Student: The target is an acetyltransferase from Pseudomonadota: MFSEEILIYPTDVHAIYNNETKELLNEAKPIIIGNHVWCGRRVSVLKGSNIADNSVIGMGSMVIGKFNSPNVIIAGSPAKIIKSNINWDRRNPFYWKYMKNVNSNIS

The starting minibinder is: QRLPPPFDDFDFDDARIIIEASPDGRATIVTYEARDGRALVVVSLHDDPSDAGRVRFDGDLPRPVGSSADRPPVAEPRAAGESYQEVYERLQ

Structure prediction before any mutation:
């Protein structure tokens, strides 16, 4: 689930190279986003980043690097893991809580 | 906007997403890989190579960033064993 104003950058656009060797330093690198990832508003994801399944990216975060652990909240610029062993649901918290209570009473 | 069968039920929220710049620098390629083995390749063309590899997500389909943002993305099923390059070449 992706919110608004999300930018995905598998390239830095312009070349960065070593001044002595002329070696290119910033080749484009694929970005991989797992299943069931919630990307908050105004998140930026940079080249070579991974986000594993069931994770949440907090609003306004800049994702740099590989987050291979599923079920985490990452946030900040640069983003860091701020919570583990989580999941999320598209339903609002009130409806989710109501449905959970209904299911508990049925069982 | 709407995908034909059998992809009319494709769940973009339950797919792995791979975002790449094309080798020629002219396109951003977004591949959705569903758990059921189906894959959808979405190609966004850029007029300027300096815009390549940048996409904005506004709902389920990516849109190019920059002056070519009025060009709609093209979504194409990927067959088993087919590369995104083979899909991209069919759209040239």
């Amino acid at each position: 689930m992706f919110s608004e104003e999300i930018l995905i950058y598998p390239t830095d656009v312009h070349a960065i190279y070593n001044n002595e060797t002329k070696e290119l330093l910033n080749e484009a690198k694929p970005i991989i986003i797992g299943n069931h990832v919630w990307c908050g508003r105004r998140v930026s994801v940079l080249k070579g980043s991974n986000i594993a399944d069931n994770s949440v990216i907090g609003m306004g975060s800049m994702v740099i690097g590989k987050f291979n652990s599923p079920n985490v909240i990452i946030a900040g610029s640069p983003a860091k893991i701020i919570k583990s062993n989580i999941n999320w649901d598209r339903r609002n918290p009130f409806y989710w809580k109501y449905m959970k209570n209904v299911n508990s009473n049925i069982s | 906007q709407r995908l034909p069968p059998p992809f009319d039920d494709f769940d973009f929220d339950d797919a792995r997403i791979i975002i790449e710049a094309s080798p020629d620098g002219r396109a951003t390629i977004v591949t959705y890989e569903a758990r059921d083995g189906r894959a959808l390749v979405v190609v966004s063309l850029h007029d300027d190579p300096s815009d390549a590899g940048r996409v904005r997500f506004d709902g389920d389909l990516p849109r190019p960033v920059g002056s070519s943002a009025d060009r709609p993305p093209v979504a194409e099923p990927r067959a088993a064993g087919e590369s995104y390059q083979e899909v991209y070449e069919r759209l040239q």

Tutor: All structures and binding effects here are computed predictions, with no experiment behind them.

Student: Does mutating the binder with I17L+G53D+L91V make the association less stable?

Tutor: No, predicted stability is about the same. In the first strand, leucine keeps isoleucine's contact with target F2 and its backbone hydrogen bonding to target I33, so either greasy side chain seems to fit. Loop residue D53 settles against target T11, while helix position 91 stays off the interface. The starting design remains the current lead.

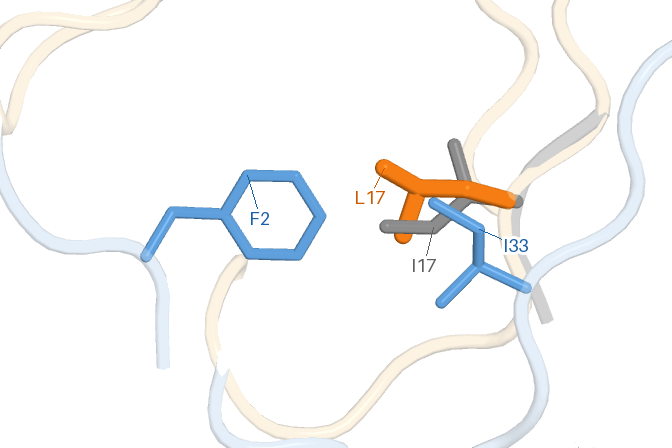
I17L near target F2 and I33, with the old side chain gray, the new one orange and target residues blue. In every panel, a dashed line is a polar contact in that particular model; a bond that most other predictions lack is treated as absent in the text.

Student: Quick check on D14E+R16Q: gain, loss, or wash?

Tutor: A predicted wash. The longer E14 reaches from its loop to hydrogen-bond with target H36. In the first strand, Q16 still leans on target I32 but loses arginine's backbone bond to target N35. These changes may offset each other.

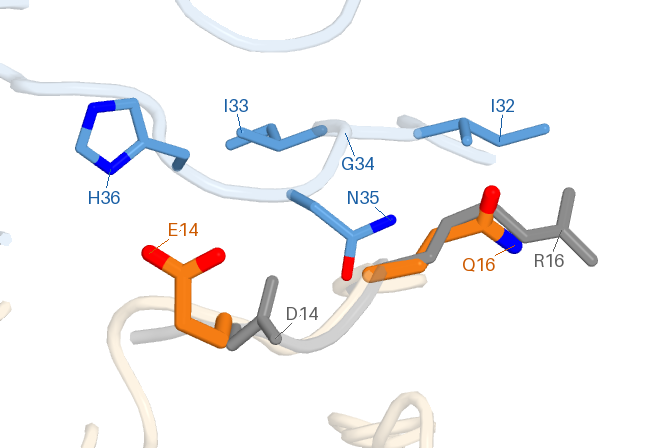
R16Q and D14E beside target I32, N35 and H36.

Student: Does I18T+I19V leave binding intact?

Tutor: Yes, essentially untouched in the model. Position 18 only grazes the target either way. The shorter V19 gives up side-chain contact with target I31 and I33, yet retains target I8 and P10 and the backbone pairing with I31, which may be what matters most.

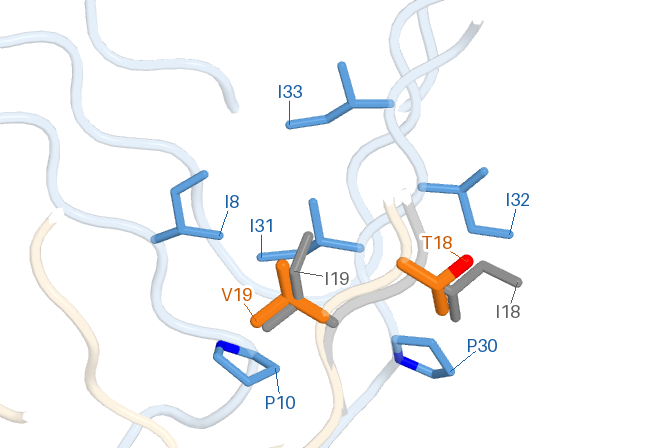
I19V and I18T with target I8, P10, I31 and I33.

Student: Is R16E+I18L+E33M favourable or unfavourable for binding?

Tutor: Unfavourable, by prediction, and the binder shifts its pose. E16 reverses the charge and loses the backbone bond to target N35, L18 remains marginal, and M33, in the second strand, has no lasting contact. That bond also vanished harmlessly in the R16Q mutant, so its loss is an incomplete explanation.

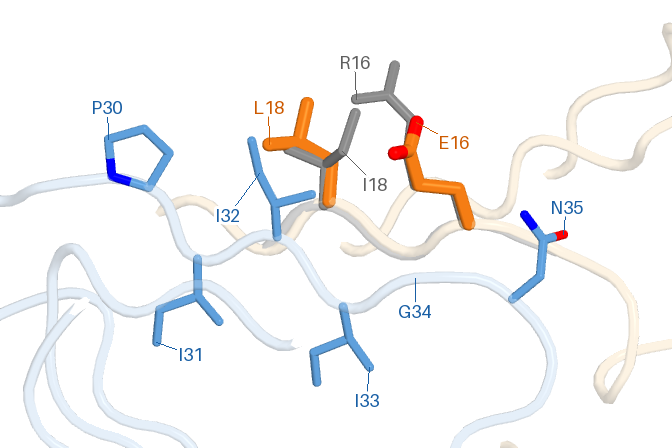
R16E and I18L along target P30 through N35.

Student: Does R54Y+R56Y+D58F destabilise the association?

Tutor: No, computed stability hardly moves. Loop residue Y54 abandons arginine's contacts with target Y9 and V13, Y56 in the fourth strand meets target I6, and F58 finds no steady partner. Aromatic bulk brings no evident advantage here.

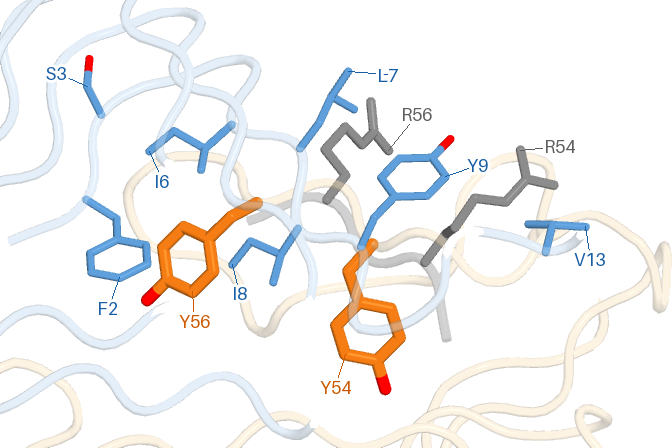
R54Y and R56Y near target I6, Y9 and V13.

Student: R16H+R54M: gain, loss, or wash?

Tutor: A wash, the model says. H16 trades target I32 for G34 and preserves the backbone bond to target N35. M54 holds target Y9 but releases V13. Neither arginine appears essential.

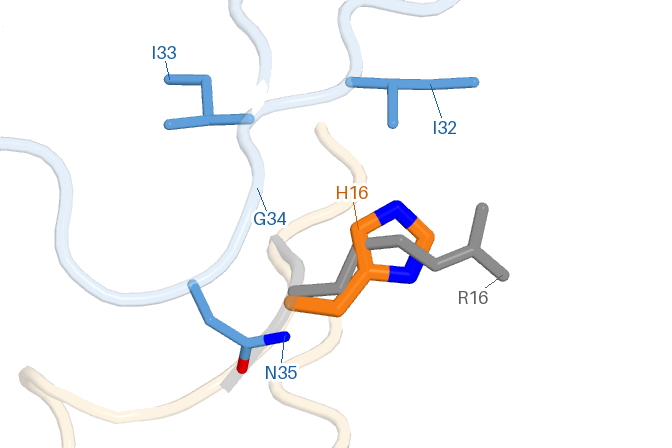
R16H beside target I32, G34 and N35.

Student: Does binding survive I19V+A21V+D47A?

Tutor: Yes, it is predicted to be essentially unchanged. V19 again covers less of the hydrophobic patch, while V21, further along the strand, reaches target T11. Loop position 47 stays clear of the target. Elsewhere, binder G59 gains backbone pairing with target S3, and binder V55 loses its side-chain contact with target I8.

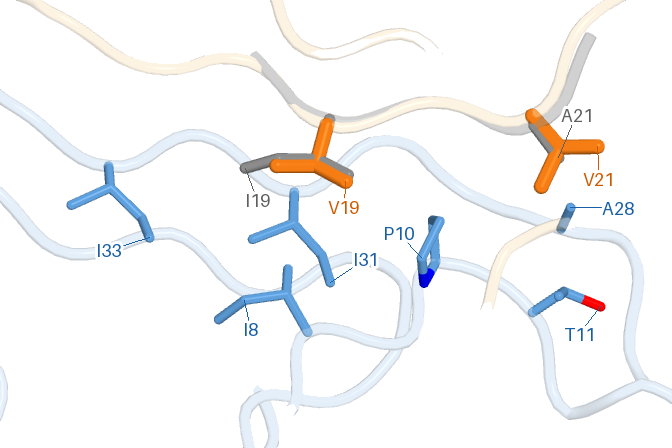
I19V and A21V with target I8, P10, T11, I31 and I33.

Student: Is R16Y+A52T+G53F favourable or unfavourable?

Tutor: Neither; the prediction looks neutral. Y16 lies across target I32 and G34 without the bond to N35. In the loop, F53 rests on target T11 and T52 merely brushes target V13. These larger residues fit without any apparent reward.

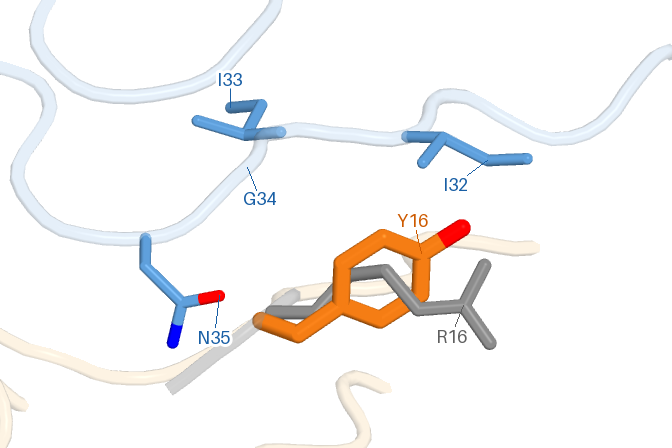
R16Y next to target I32, G34 and N35.

Student: Does R16P+A52S+G53P make the association less stable?

Tutor: Yes, modelled stability falls. S52 and P53 gain hydrogen bonds to target V13 and T11, but P16 loses target I32 and merely touches N35 without bonding. Binder D13 also loses its salt bridge to target R90. Proline lacks a backbone NH and fits strands poorly, so P16 is a plausible cause, though it is not isolated.

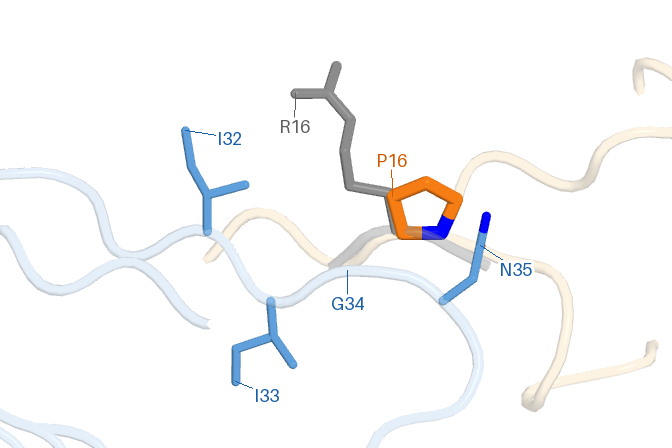
R16P with target I32, G34 and N35.

Student: Gain, loss, or wash for A21P+R54Q+V65A?

Tutor: A computed wash. P21 nestles against target P10 and A28, and Q54 hydrogen-bonds to target Y9 while letting go of V13. Loop position 65 loses only a faint touch on target L7. New contacts alone do not guarantee improvement.

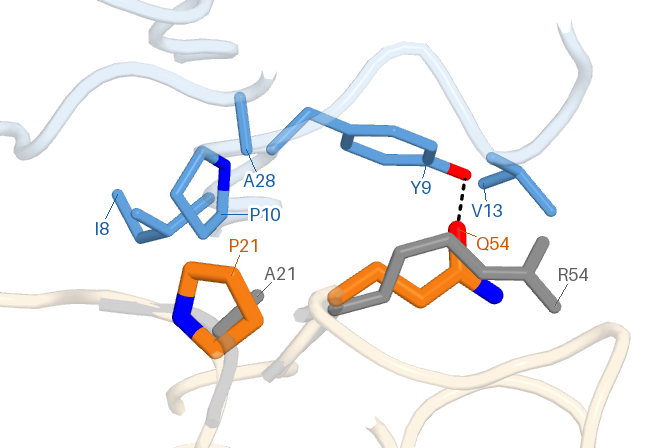
R54Q and A21P near target Y9, P10, V13 and A28.

Student: Does E20Q+D58H leave binding intact?

Tutor: Yes, predicted binding is much the same. Q20, in the first strand, rests on target P30 just as glutamate did, and H58 makes no lasting contact. Neither negative charge seems necessary.

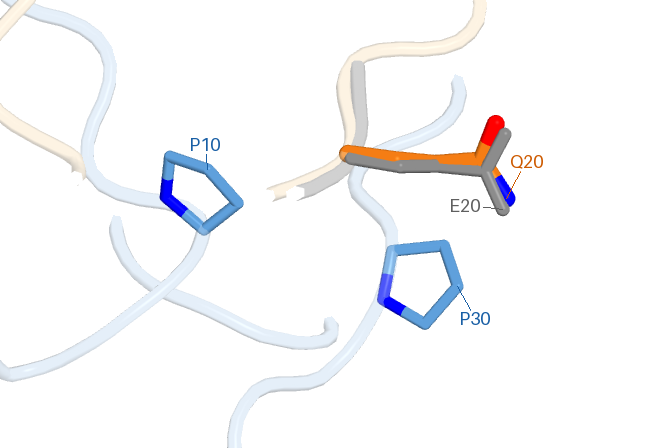
E20Q beside target P10 and P30.

Student: Is R54M+F57Y+G59F favourable or unfavourable?

Tutor: Neither, according to the model. In the fourth strand, Y57 keeps target F2 and I8 and adds side-chain contact with I6 and backbone pairing with E5. F59 pairs with target S3 and touches E4, while M54 retains target Y9. However, binder I19 and V55 lose hydrophobic contacts, perhaps cancelling those gains.

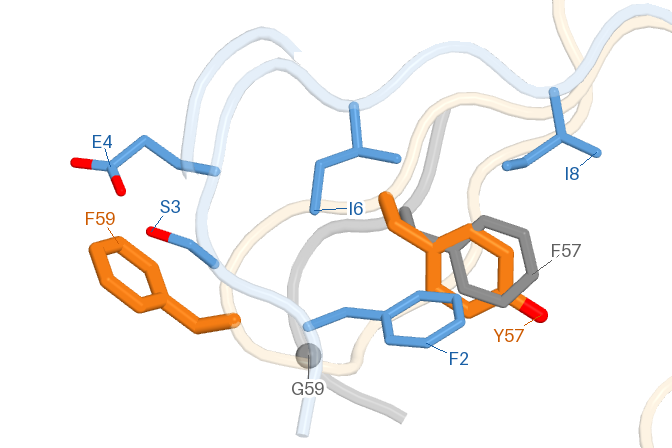
F57Y and G59F with target F2, S3, E4, I6 and I8.

Student: Does D13H+A52M weaken the association?

Tutor: No, its predicted stability is about the same. Loop residue D13 formed a salt bridge with target R90 and hydrogen bonds with target M1 and H36; histidine only skims H36. M52 has no steady partner. The contacts do not explain this tolerance, which also argues against blaming the salt bridge for the R16P mutant's decline.

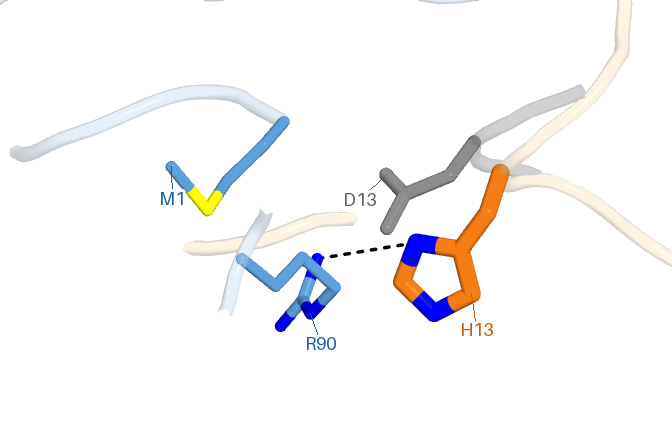
D13H near target M1 and R90.

Student: I17V+E33G: gain, loss, or wash?

Tutor: A predicted loss. V17 keeps its backbone pairing with target I33 but no longer reaches target F2, which both isoleucine and leucine did. Binder R16 also slips off target I32. G33 is peripheral, but glycine could loosen the second strand, so either mutation may contribute. The starting design is still the current lead.

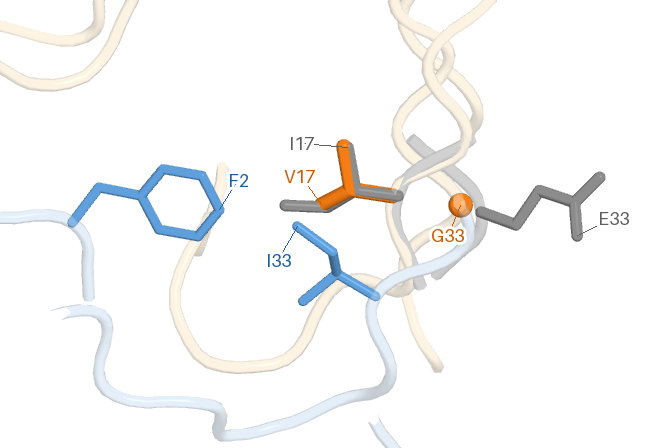
I17V with target F2 and I33.

Student: Does I19V+R54A leave binding intact?

Tutor: Yes, and predicted binding improves, making this mutant the current lead. V19 keeps target I8, P10 and the pairing with I31, while A54 touches target Y9 but not V13. Binder T28 now meets target P10, and binder R56 meets target E5 and L7. Smaller side chains may let the strands settle better, but earlier I19V mutants were neutral and R54A never appears alone, so the credit belongs to the pair.

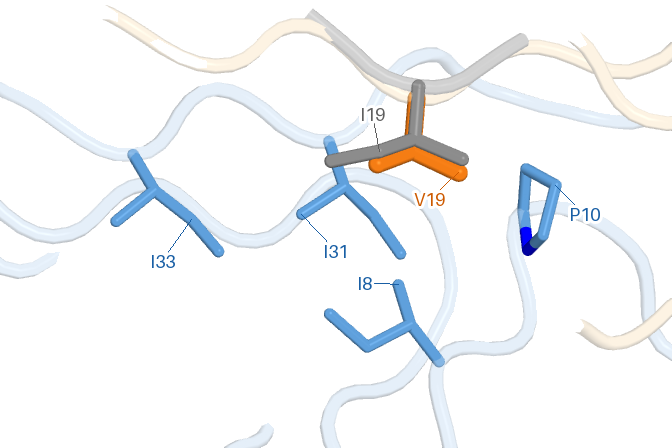
I19V among target I8, P10, I31 and I33.

Student: On that new lead, is A21V+P64A+S67A favourable or unfavourable?

Tutor: Favourable in the model, so all three mutations carry forward. Where alanine hardly reached the target, V21 presses against target P10 and T11, although binder T28 loses P10. Loop positions 64 and 67 have no steady contact before or after. Valine's extra hydrophobic surface is a reasonable explanation, but an earlier A21V mutant was neutral, and the loop changes could act indirectly.

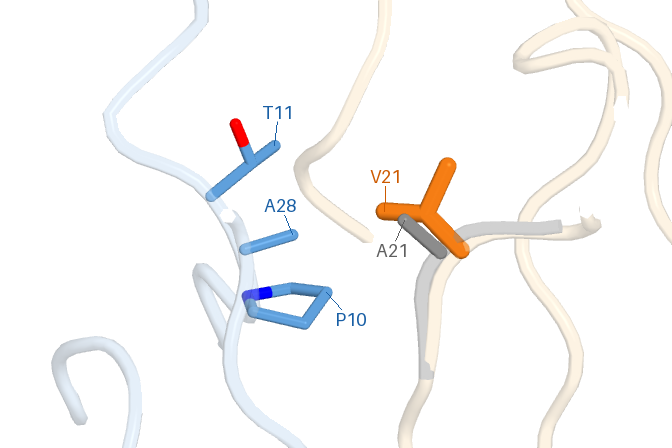
A21V beside target P10, T11 and A28.

Student: Does R16L+G53N+V55Y make the association less stable?

Tutor: Yes, far less stable by prediction. L16 preserves arginine's contacts and adds target G34, while N53 stays marginal. Y55 keeps its backbone pairing with target I8 but loses valine's side-chain contact. Nearby, binder R56 loses target E5, and binder F57 loses its pairing with E5 and its packing against target I6. I suspect tyrosine's bulk disturbs the fourth strand, though no mutant separates it out.

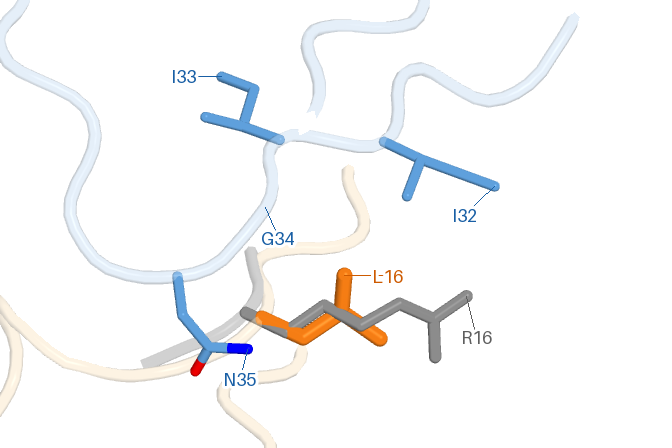
R16L with target I32, G34 and N35.

Student: And A15D+V19I: gain, loss, or wash?

Tutor: A modelled loss, so the current lead stands. I19 regains side-chain contact with target I31 and I33, but binder R16 loses target I32. D15 places a charge in the loop near target I33 through H36 without a firm partner. Either that charge or the restored bulk could be responsible.

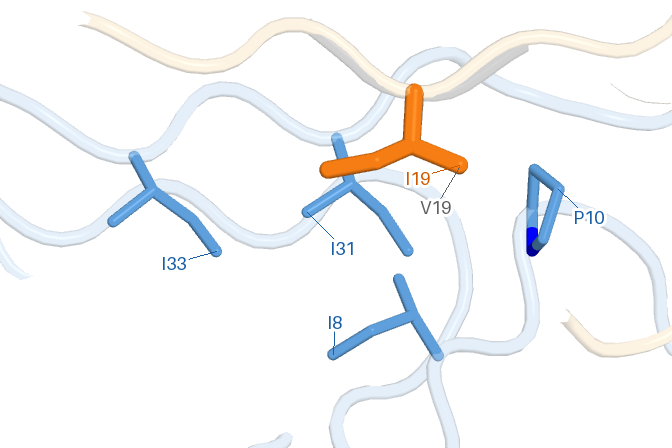
V19I among target I8, P10, I31 and I33.

Student: Which design comes out best overall?

Tutor: The one carrying I19V+A21V+R54A+P64A+S67A, predicted to bind far better than the start, with a confidently modelled interface. Its sequence is: QRLPPPFDDFDFDDARIIVEVSPDGRATIVTYEARDGRALVVVSLHDDPSDAGAVRFDGDLPRAVGASADRPPVAEPRAAGESYQEVYERLQ

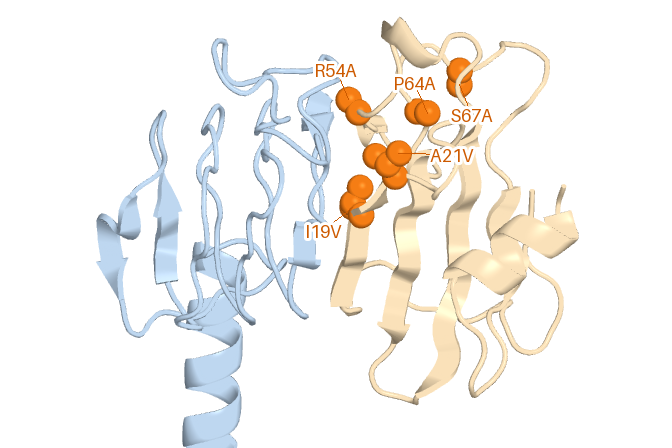
The final complex, with the target pale blue, the binder pale orange and side chains that differ from the start as orange spheres.

Student: What does this target want from a binder?

Tutor: The predictions favour backbone pairing along two target strands: binder 17 and 19 with target I33 and I31, and binder 55 and 57 with target I8, I6 and E5.

Around that framework, they favour well-sized hydrophobic side chains: isoleucine or leucine at 17 to reach target F2, valine at 19 and 21 around target P10, valine at 55 against target I8, and an aromatic ring at 57 over target F2 and I8. Alanine at 54, beside target Y9, does well together with V19. Position 16 accepts several residues, and the salt bridge from binder D13 looks dispensable.

They caution most against the combination containing tyrosine at 55, and also against those with proline or glutamate at 16, valine at 17, glycine at 33 or aspartate at 15. Each arrived with other mutations, so these remain suspects rather than established causes.